Student: What surface does this minibinder cover? Its target is an antitoxin SocA-like Panacea domain-containing protein from unclassified Candidatus Gracilibacteria.

The target sequence: MKKRDLFFYFVLNLKKNYDMINPELELNRYHILKMLFIATVKENKLLNGLGDGLNFDNFYALPKGPVESDCYNYIYNTPGIFENIIKNTEYIENQIENEIDEDTKRIIKESTLKLGYHLYEKDDDYLIEYTHTFESWKNAWLKAKIYGKKAFYIEPNDIINDRAY

The starting binder: VRHIREDGYSLELDERPGDISVTVESDDGLDGLEVILLPARDEDGDDILNVLIYEDPDDLDPNVITVQL

The predicted pose of the binder on its target:
Amino acid sequence: MKKRDLFFYFVLNLKKNYDMINPELELNRYHILKMLFIATVKENKLLNGLGDGLNFDNFYALPKGPVESDCYNYIYNTPGIFENIIKNTEYIENQIENEIDEDTKRIIKESTLKLGYHLYEKDDDYLIEYTHTFESWKNAWLKAKIYGKKAFYIEPNDIINDRAY
Amino acid sequence: VRHIREDGYSLELDERPGDISVTVESDDGLDGLEVILLPARDEDGDDILNVLIYEDPDDLDPNVITVQL
């Protein structure tokens, strides 16, 4: 399994949920990355239960909220993948489904449901401000300011101890 | 020190143990660039640095230059 394929399976399930709940929202890359963070706080198996090199454990605190840096790279540096997920989810699903074991698929799909129906109704500005309320982001952002940086690594233990509402 | 020219920007990357710094200048001479450094691993597991360059701090989508480390 590849971390990139697990991330795209997350995005695919997220898009399916958006299509049912809030089809008028124009889903963008930044919105996806915020939802991944929130999902990881609510389901720590995304952080430590997928396997070495597969876990979503490389989060950084940025001014506009947390970002998983490997996943940022996947969605910005895979030509056409974002557009294909948005326009043709079934085709993308068929390409990656057989590369991911069933337990991992279940964990990822359930994590998108754990986000909660009402969160899917929110816009980008809401998600940015919401992620700023997380102690894991606040702790890393304070360190960023202390060291004069615009991004700082979020400790996985801070995410485990964090509480999403 | 590495010098990189790409997409209308000139970068000076200084990689030290435990610390990476990047100085960014635009070819157009724009002031007030916000630069964010994101260490990552590509899909092959190789270390990279995504240099996010915001000309407008209100934009969600920066100009991105990817550097192999």
């Amino acid at each position: 399994m590849k971390k990139r394929d697990l991330f795209f399976y997350f995005v695919l399930n997220l898009k399916k949920n958006y299509d049912m709940i809030n089809p008028e929202l124009e889903l963008n890359r930044y919105h996806i990355l915020k939802m991944l963070f929130i999902a990881t706080v609510k389901e720590n198996k995304l952080l430590n239960g997928l396997g070495d090199g597969l876990n979503f454990d490389n989060f950084y605190a940025l001014p506009k909220g947390p970002v998983e840096s490997d996943c940022y790279n996947y969605i910005y540096n895979t030509p056409g993948i974002f557009e294909n997920i948005i326009k043709n989810t079934e085709y993308i699903e068929n390409q990656i489904e057989n590369e991911i074991d069933e337990d991992t698929k279940r964990i990822i799909k359930e994590s998108t449901l754990k986000l909660g129906y009402h969160l899917y109704e929110k816009d980008d500005d809401y998600l940015i401000e919401y992620t700023h309320t997380f102690e894991s982001w606040k702790n890393a952002w304070l360190k960023a300011k202390i060291y004069g940086k615009k991004a700082f690594y979020i400790e996985p233990n801070d995410i485990i101890n964090d509480r999403a509402y | 020190v590495r010098h990189i020219r790409e997409d209308g920007y000139s970068l000076e990357l200084d990689e030290r143990p435990g610390d990476i710094s990047v100085t960014v200048e635009s070819d157009d001479g724009l002031d007030g660039l916000e630069v964010i450094l994101l260490p990552a691993r590509d899909e092959d597991g190789d270390d990279i640095l995504n240099v996010l360059i915001y000309e407008d701090p209100d934009d969600l989508d920066p100009n991105v230059i990817t550097v192999q480390l």

Tutor: It covers a largely nonpolar patch formed by the target's Tyr60, Leu62, Pro63 and Tyr72, a helix face carrying Ser69, Asn73 and Tyr76, and loops bearing Lys64, Lys149 and Lys150. Nothing here is measured in a lab: structures and outcomes alike are computed predictions.

Student: What happens if the binder takes Glu34 to Lys, Leu38 to Phe and Asp61 to Glu?

Tutor: The calculation strongly disfavors that candidate, so the starting design stays. Leu38, on the binder's fourth strand, originally rests against the target's Tyr60, Leu62 and Tyr72; now the binder cannot be placed reliably. Phenylalanine may crowd that patch, though the other mutations could contribute.

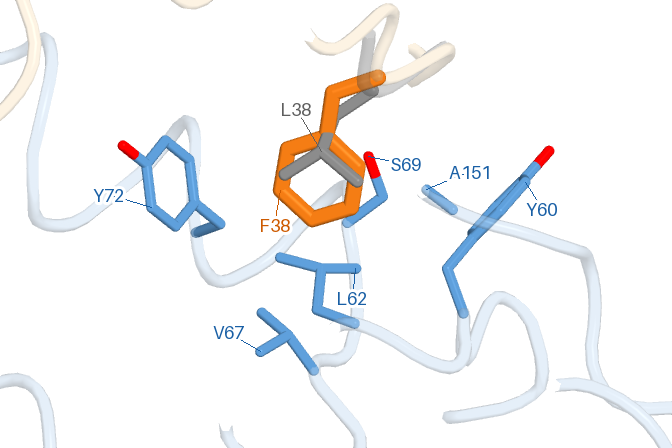
Leu38 to Phe near the target's Tyr60, Leu62 and Tyr72, with the old side chain gray, the new one orange and target residues blue. The close-ups each come from a single predicted structure, whose polar contacts are dashed; the text goes by what most predictions agree on, which may be fewer bonds.

Student: And Asp58 to Glu, Leu60 to Met and Asp61 to Glu?

Tutor: This is expected to be a stronger binder and becomes the best design so far. In this binder loop, Met60 adds a backbone hydrogen bond with target Tyr30, and Glu61 lies against target Tyr76 while keeping its hydrogen bond. Glu58 loses a backbone bond to target Lys64. Longer reach may help, but no mutation is isolated. All three carry forward.

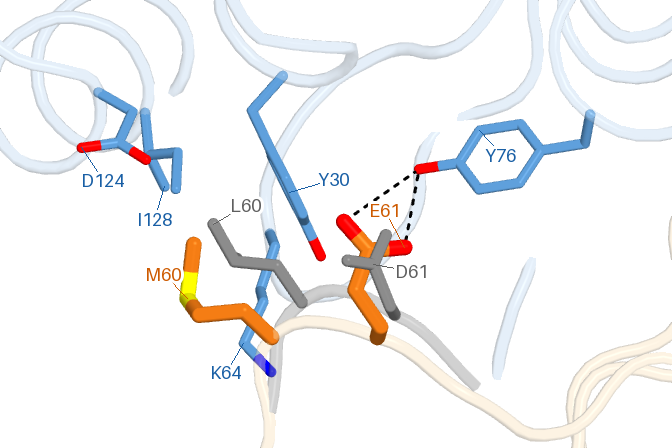
Leu60 to Met and Asp61 to Glu, with the target's Tyr30, Lys64 and Tyr76.

Student: From there, what about Asn50 to Ser and Glu61 to Leu?

Tutor: By the model, it is less likely to bind. The shorter serine loses hydrogen bonds to the target's Asn73 and Asn77, and leucine cannot keep the one to its Tyr76. This helix seems to suit polar partners long enough to reach it.

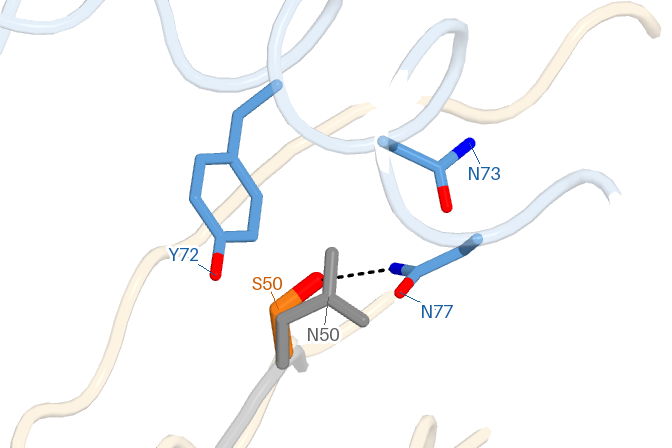
Asn50 to Ser beside the target's Tyr72, Asn73 and Asn77.

Student: How do Leu38 to Asn, Pro39 to Tyr and Glu61 to Ser fare?

Tutor: They are heavily disfavored by the calculation, and no dependable complex emerges. Binder Leu38 and Pro39 normally cover target Tyr60, so a polar group beside a bulky ring may spoil the fit. Serine may also fall short of target Tyr76.

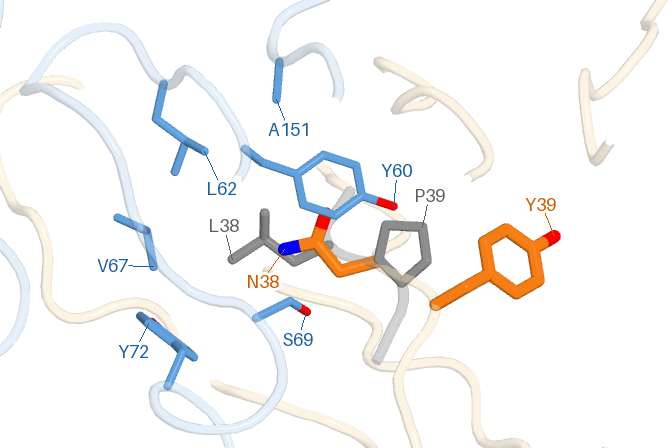
Leu38 to Asn and Pro39 to Tyr, with the target's Tyr60, Leu62 and Ser69.

Student: What about Glu43 to His and Asp59 to Asn?

Tutor: Predicted binding is about the same, and neither is kept. Histidine still touches target Arg4 without the salt bridge, while Asn59 retains the backbone hydrogen bond to target Lys64. Neither loop charge appears essential.

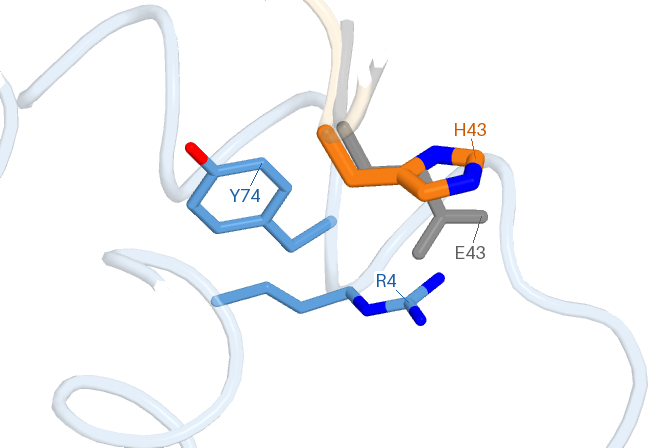
Glu43 to His near the target's Arg4 and Tyr74.

Student: And Leu52 to Trp with Asp59 to Gln?

Tutor: A weaker binder is expected. From the fifth strand, tryptophan reaches the target's Tyr30 and Leu62 as well as Tyr72, but binder Ile36 and Leu38 lose some packing, and Gln59 loses the backbone bond to target Lys64. The large ring may gain its contacts at its neighbors' expense.

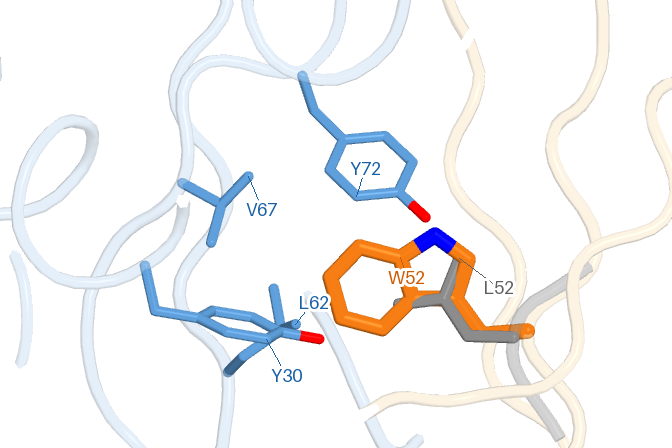
Leu52 to Trp among the target's Tyr30, Leu62 and Tyr72.

Student: What follows from Asp19 to Glu, Glu34 to Asp and Arg41 to Pro?

Tutor: The model finds binding much less likely. Asp34 keeps the salt bridge to target Lys150, and binder position 19 has little contact to lose. Pro41, however, drops the backbone hydrogen bond to target Asp70. Proline lacks an amide hydrogen and often distorts strands, making it a plausible cause.

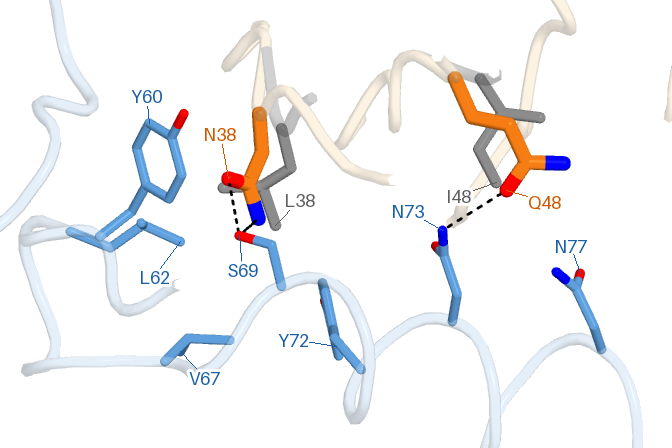
Leu38 to Asn and Ile48 to Gln, with the target's Tyr60, Tyr72 and Asn73.

Student: And Leu38 to Asn, Ile48 to Gln and Glu61 to Asp, the candidate that comes just before that one?

Tutor: It is expected to be a far weaker binder, with no trustworthy placement. Asparagine again puts a polar group at the nonpolar patch. The candidate also alters the residues lying against the target's Asn73 and Tyr76, so the cause may be shared.

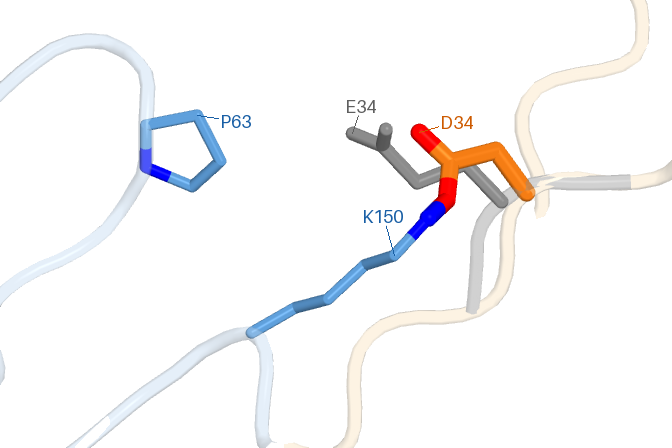
Glu34 to Asp beside the target's Pro63 and Lys150.

Student: What about Leu52 to Arg, Glu58 to Asp and Met60 to Asp?

Tutor: The calculation strongly disfavors them. Arg52 gains a hydrogen bond to target Tyr72 and Asp60 a salt bridge to target Lys64, but methionine's contacts with target Tyr30 vanish, as do hydrogen bonds from binder Asp59 and Glu61. New polar pairs apparently cannot repay those losses.

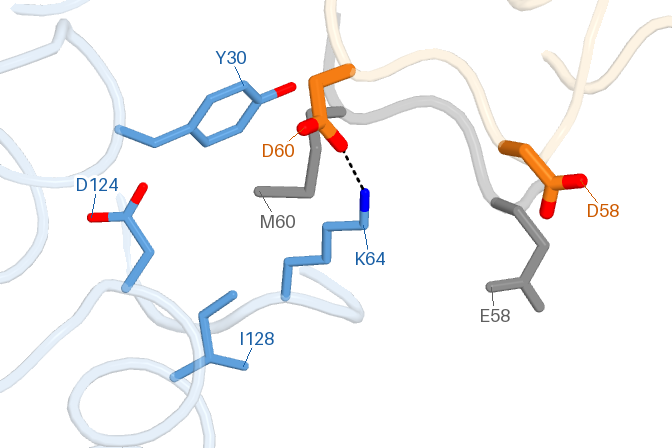
Met60 to Asp and Glu58 to Asp, with the target's Tyr30, Lys64 and Asp124.

Student: And Leu38 to Glu with Glu43 to Gln?

Tutor: Binding is far less likely by the model, which finds no convincing arrangement. Burying a charge against the target's Tyr60 and Leu62 is probably costly. Losing the salt bridge to target Arg4 seems the lesser problem, given the histidine candidate.

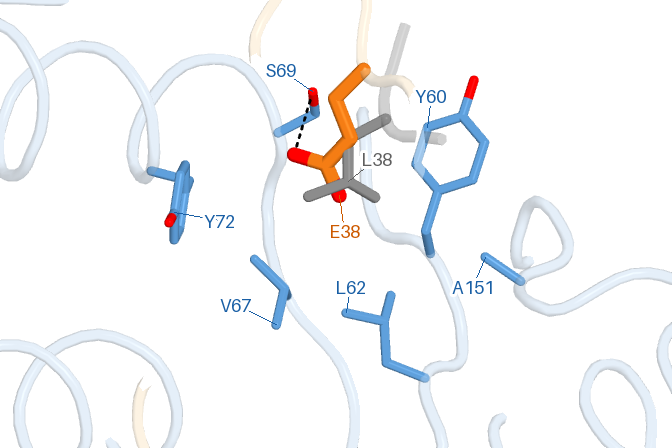
Leu38 to Glu among the target's Tyr60, Leu62 and Tyr72.

Student: How about Glu34 to Asn, Met60 to Trp and Val64 to Ala?

Tutor: That is disfavored by the calculation. Tryptophan reaches the target's Asp124 and Ile128 but gives up the backbone bond with its Tyr30, and neutral Asn34 loses the salt bridge to target Lys150. Other contacts shift both ways, leaving no single explanation.

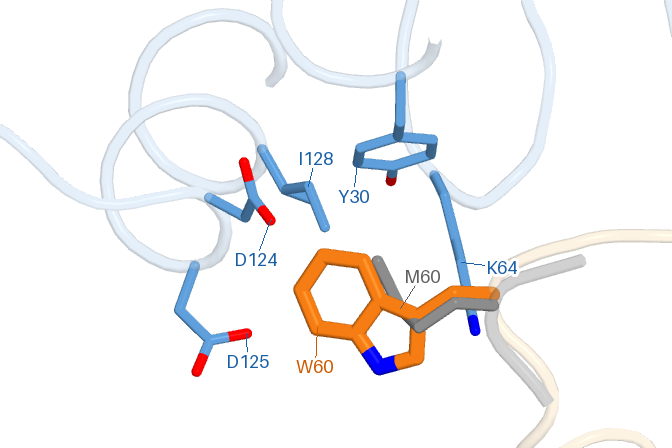
Met60 to Trp near the target's Tyr30, Asp124 and Ile128.

Student: What do Leu38 to Met, Ala40 to Leu and Met60 to Phe do?

Tutor: A much weaker binder is expected, and its position is uncertain. All three stay hydrophobic, so shape probably matters. Binder Ala40 sits against target Ser69, where leucine may lack room.

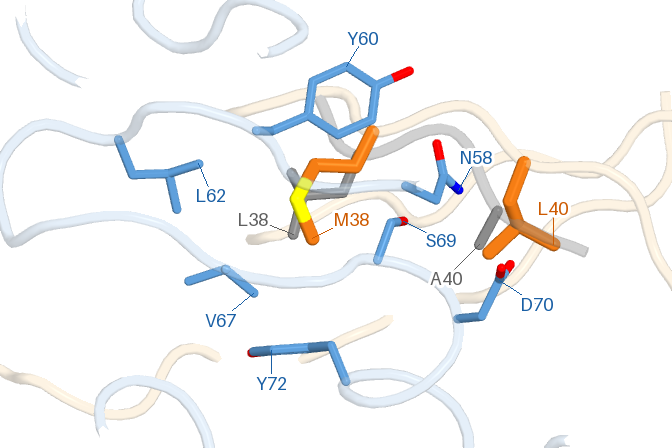
Leu38 to Met and Ala40 to Leu, with the target's Tyr60, Ser69 and Asp70.

Student: And Ile36 to Met with Val64 to Ile?

Tutor: The calculation favors this pair, and both enter the best design so far. Met36 keeps isoleucine's contacts with the target's Leu62, Pro63 and Lys150. On the sixth strand, Val64 only grazes target Tyr72, whereas Ile64 rests against both that ring and target Tyr76. Its extra carbon may fill a gap, though methionine could also contribute.

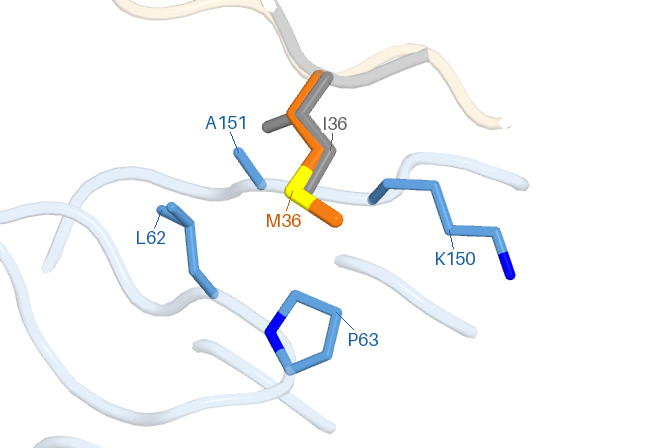
Ile36 to Met beside the target's Leu62, Pro63 and Lys150.

Student: From there, what about Glu34 to Asn, Met36 to Arg and Ala40 to Gly?

Tutor: It is far less likely to bind, by the model, and has no reliable placement. Arginine brings charge to the target's nonpolar Leu62 and Pro63, asparagine cannot form the salt bridge to its Lys150, and glycine may loosen the binder's strand.

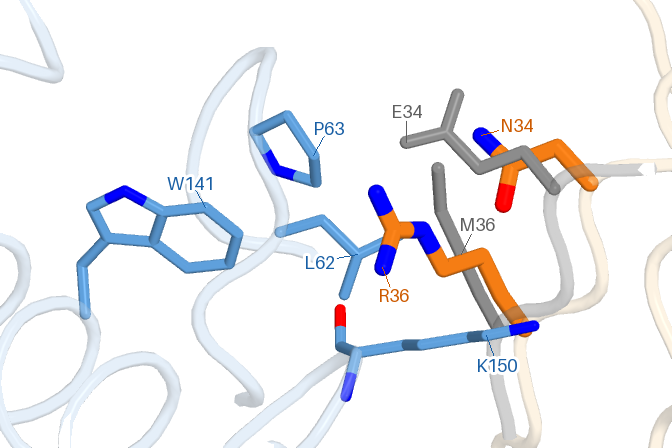
Met36 to Arg and Glu34 to Asn, with the target's Leu62, Pro63 and Lys150.

Student: And Leu38 to Val, Ala40 to Arg and Ile64 to Arg?

Tutor: These are sharply disfavored by the calculation, which settles on no clear complex. Valine may underfill leucine's place, while the arginines put long, charged chains where compact ones meet the target's Ser69, Tyr72 and Tyr76.

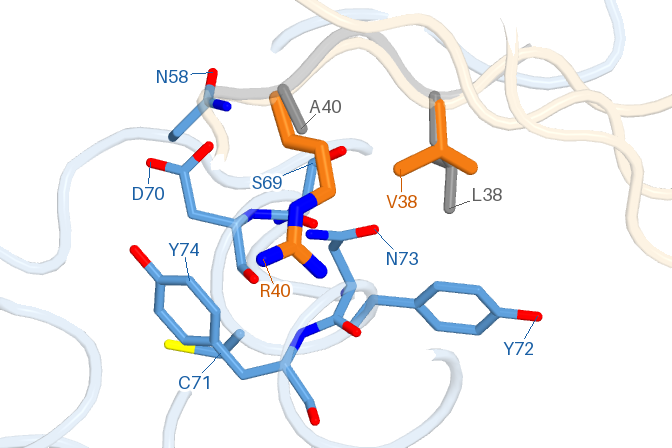
Leu38 to Val and Ala40 to Arg, laid onto the earlier design's pose near the target's Ser69, Asp70 and Tyr72.

Student: What about Pro39 to Ser, Glu43 to Trp and Asp59 to Thr?

Tutor: Expected binding is much weaker. Ser39 trades packing against target Tyr60 for a backbone hydrogen bond, Trp43 loses the salt bridge to target Arg4, and Thr59 loses the backbone bond to target Lys64. Binder Met36 and Leu38 also shed packing, which may outweigh the added hydrogen bonds.

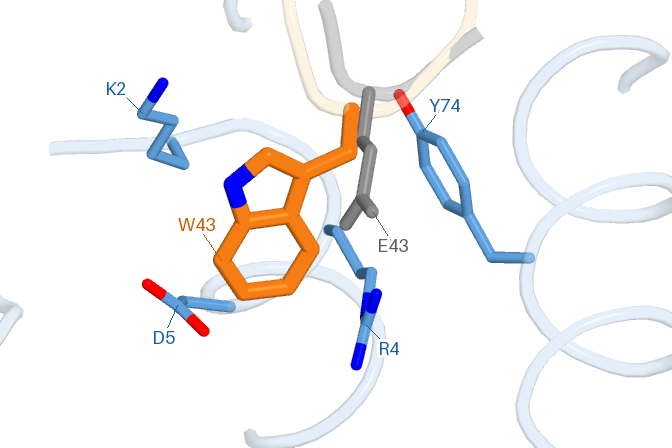
Glu43 to Trp near the target's Arg4 and Tyr74.

Student: And Met36 to Glu, Leu38 to Tyr and Ala40 to Arg?

Tutor: The model makes binding far less likely and cannot position the binder with confidence. These residues line one face of the fourth strand, meeting the target's Leu62, Tyr60 and Ser69, so added charge and bulk probably disrupt a close fit.

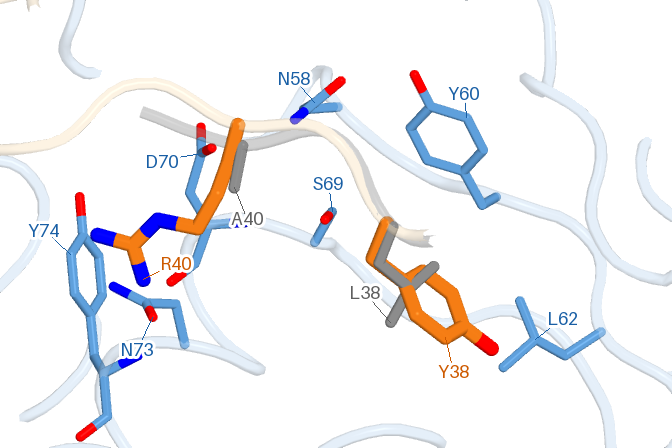
Leu38 to Tyr and Ala40 to Arg, laid onto the earlier design's pose near the target's Tyr60, Leu62 and Ser69.

Student: Which design is best overall?

Tutor: The one combining Ile36 to Met, Asp58 to Glu, Leu60 to Met, Asp61 to Glu and Val64 to Ile. It is expected to be a far stronger binder than the start, with a confidently predicted interface.

Its sequence: VRHIREDGYSLELDERPGDISVTVESDDGLDGLEVMLLPARDEDGDDILNVLIYEDPEDMEPNIITVQL

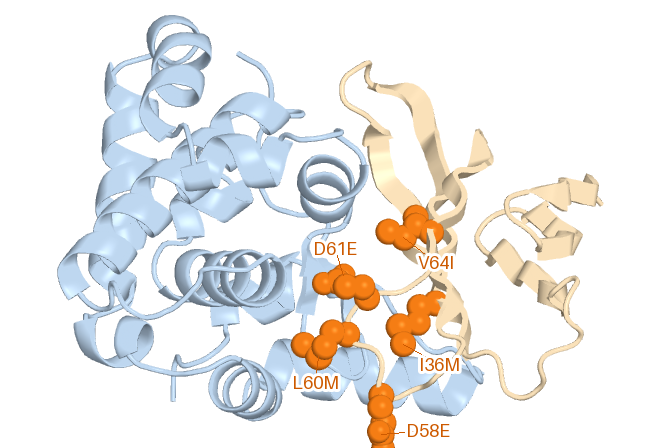
The final complex, with the target pale blue, the binder pale orange and side chains that differ from the start as orange spheres.

Student: So what does this target want from a binder?

Tutor: The predictions favor a closely fitting nonpolar strand, with binder Met36, Leu38, Pro39 and a small Ala40 across the target's Tyr60, Leu62, Pro63, Ser69 and Tyr72. Every candidate replacing Leu38 loses its reliable placement, though each carries other mutations too. Around that strand, they favor medium-sized hydrophobic side chains: Leu52 and Ile64 at target Tyr72, and Met60 at target Tyr30.

They also favor polar partners with enough reach: Asn50 for the target's Asn73 and Asn77, Glu61 for its Tyr76, and an acid at binder position 34 for its Lys150, along with backbone hydrogen bonds at binder positions 41 and 59. They argue against charge or extra bulk in the central patch, proline at binder position 41, and large rings that gain contacts while displacing existing ones.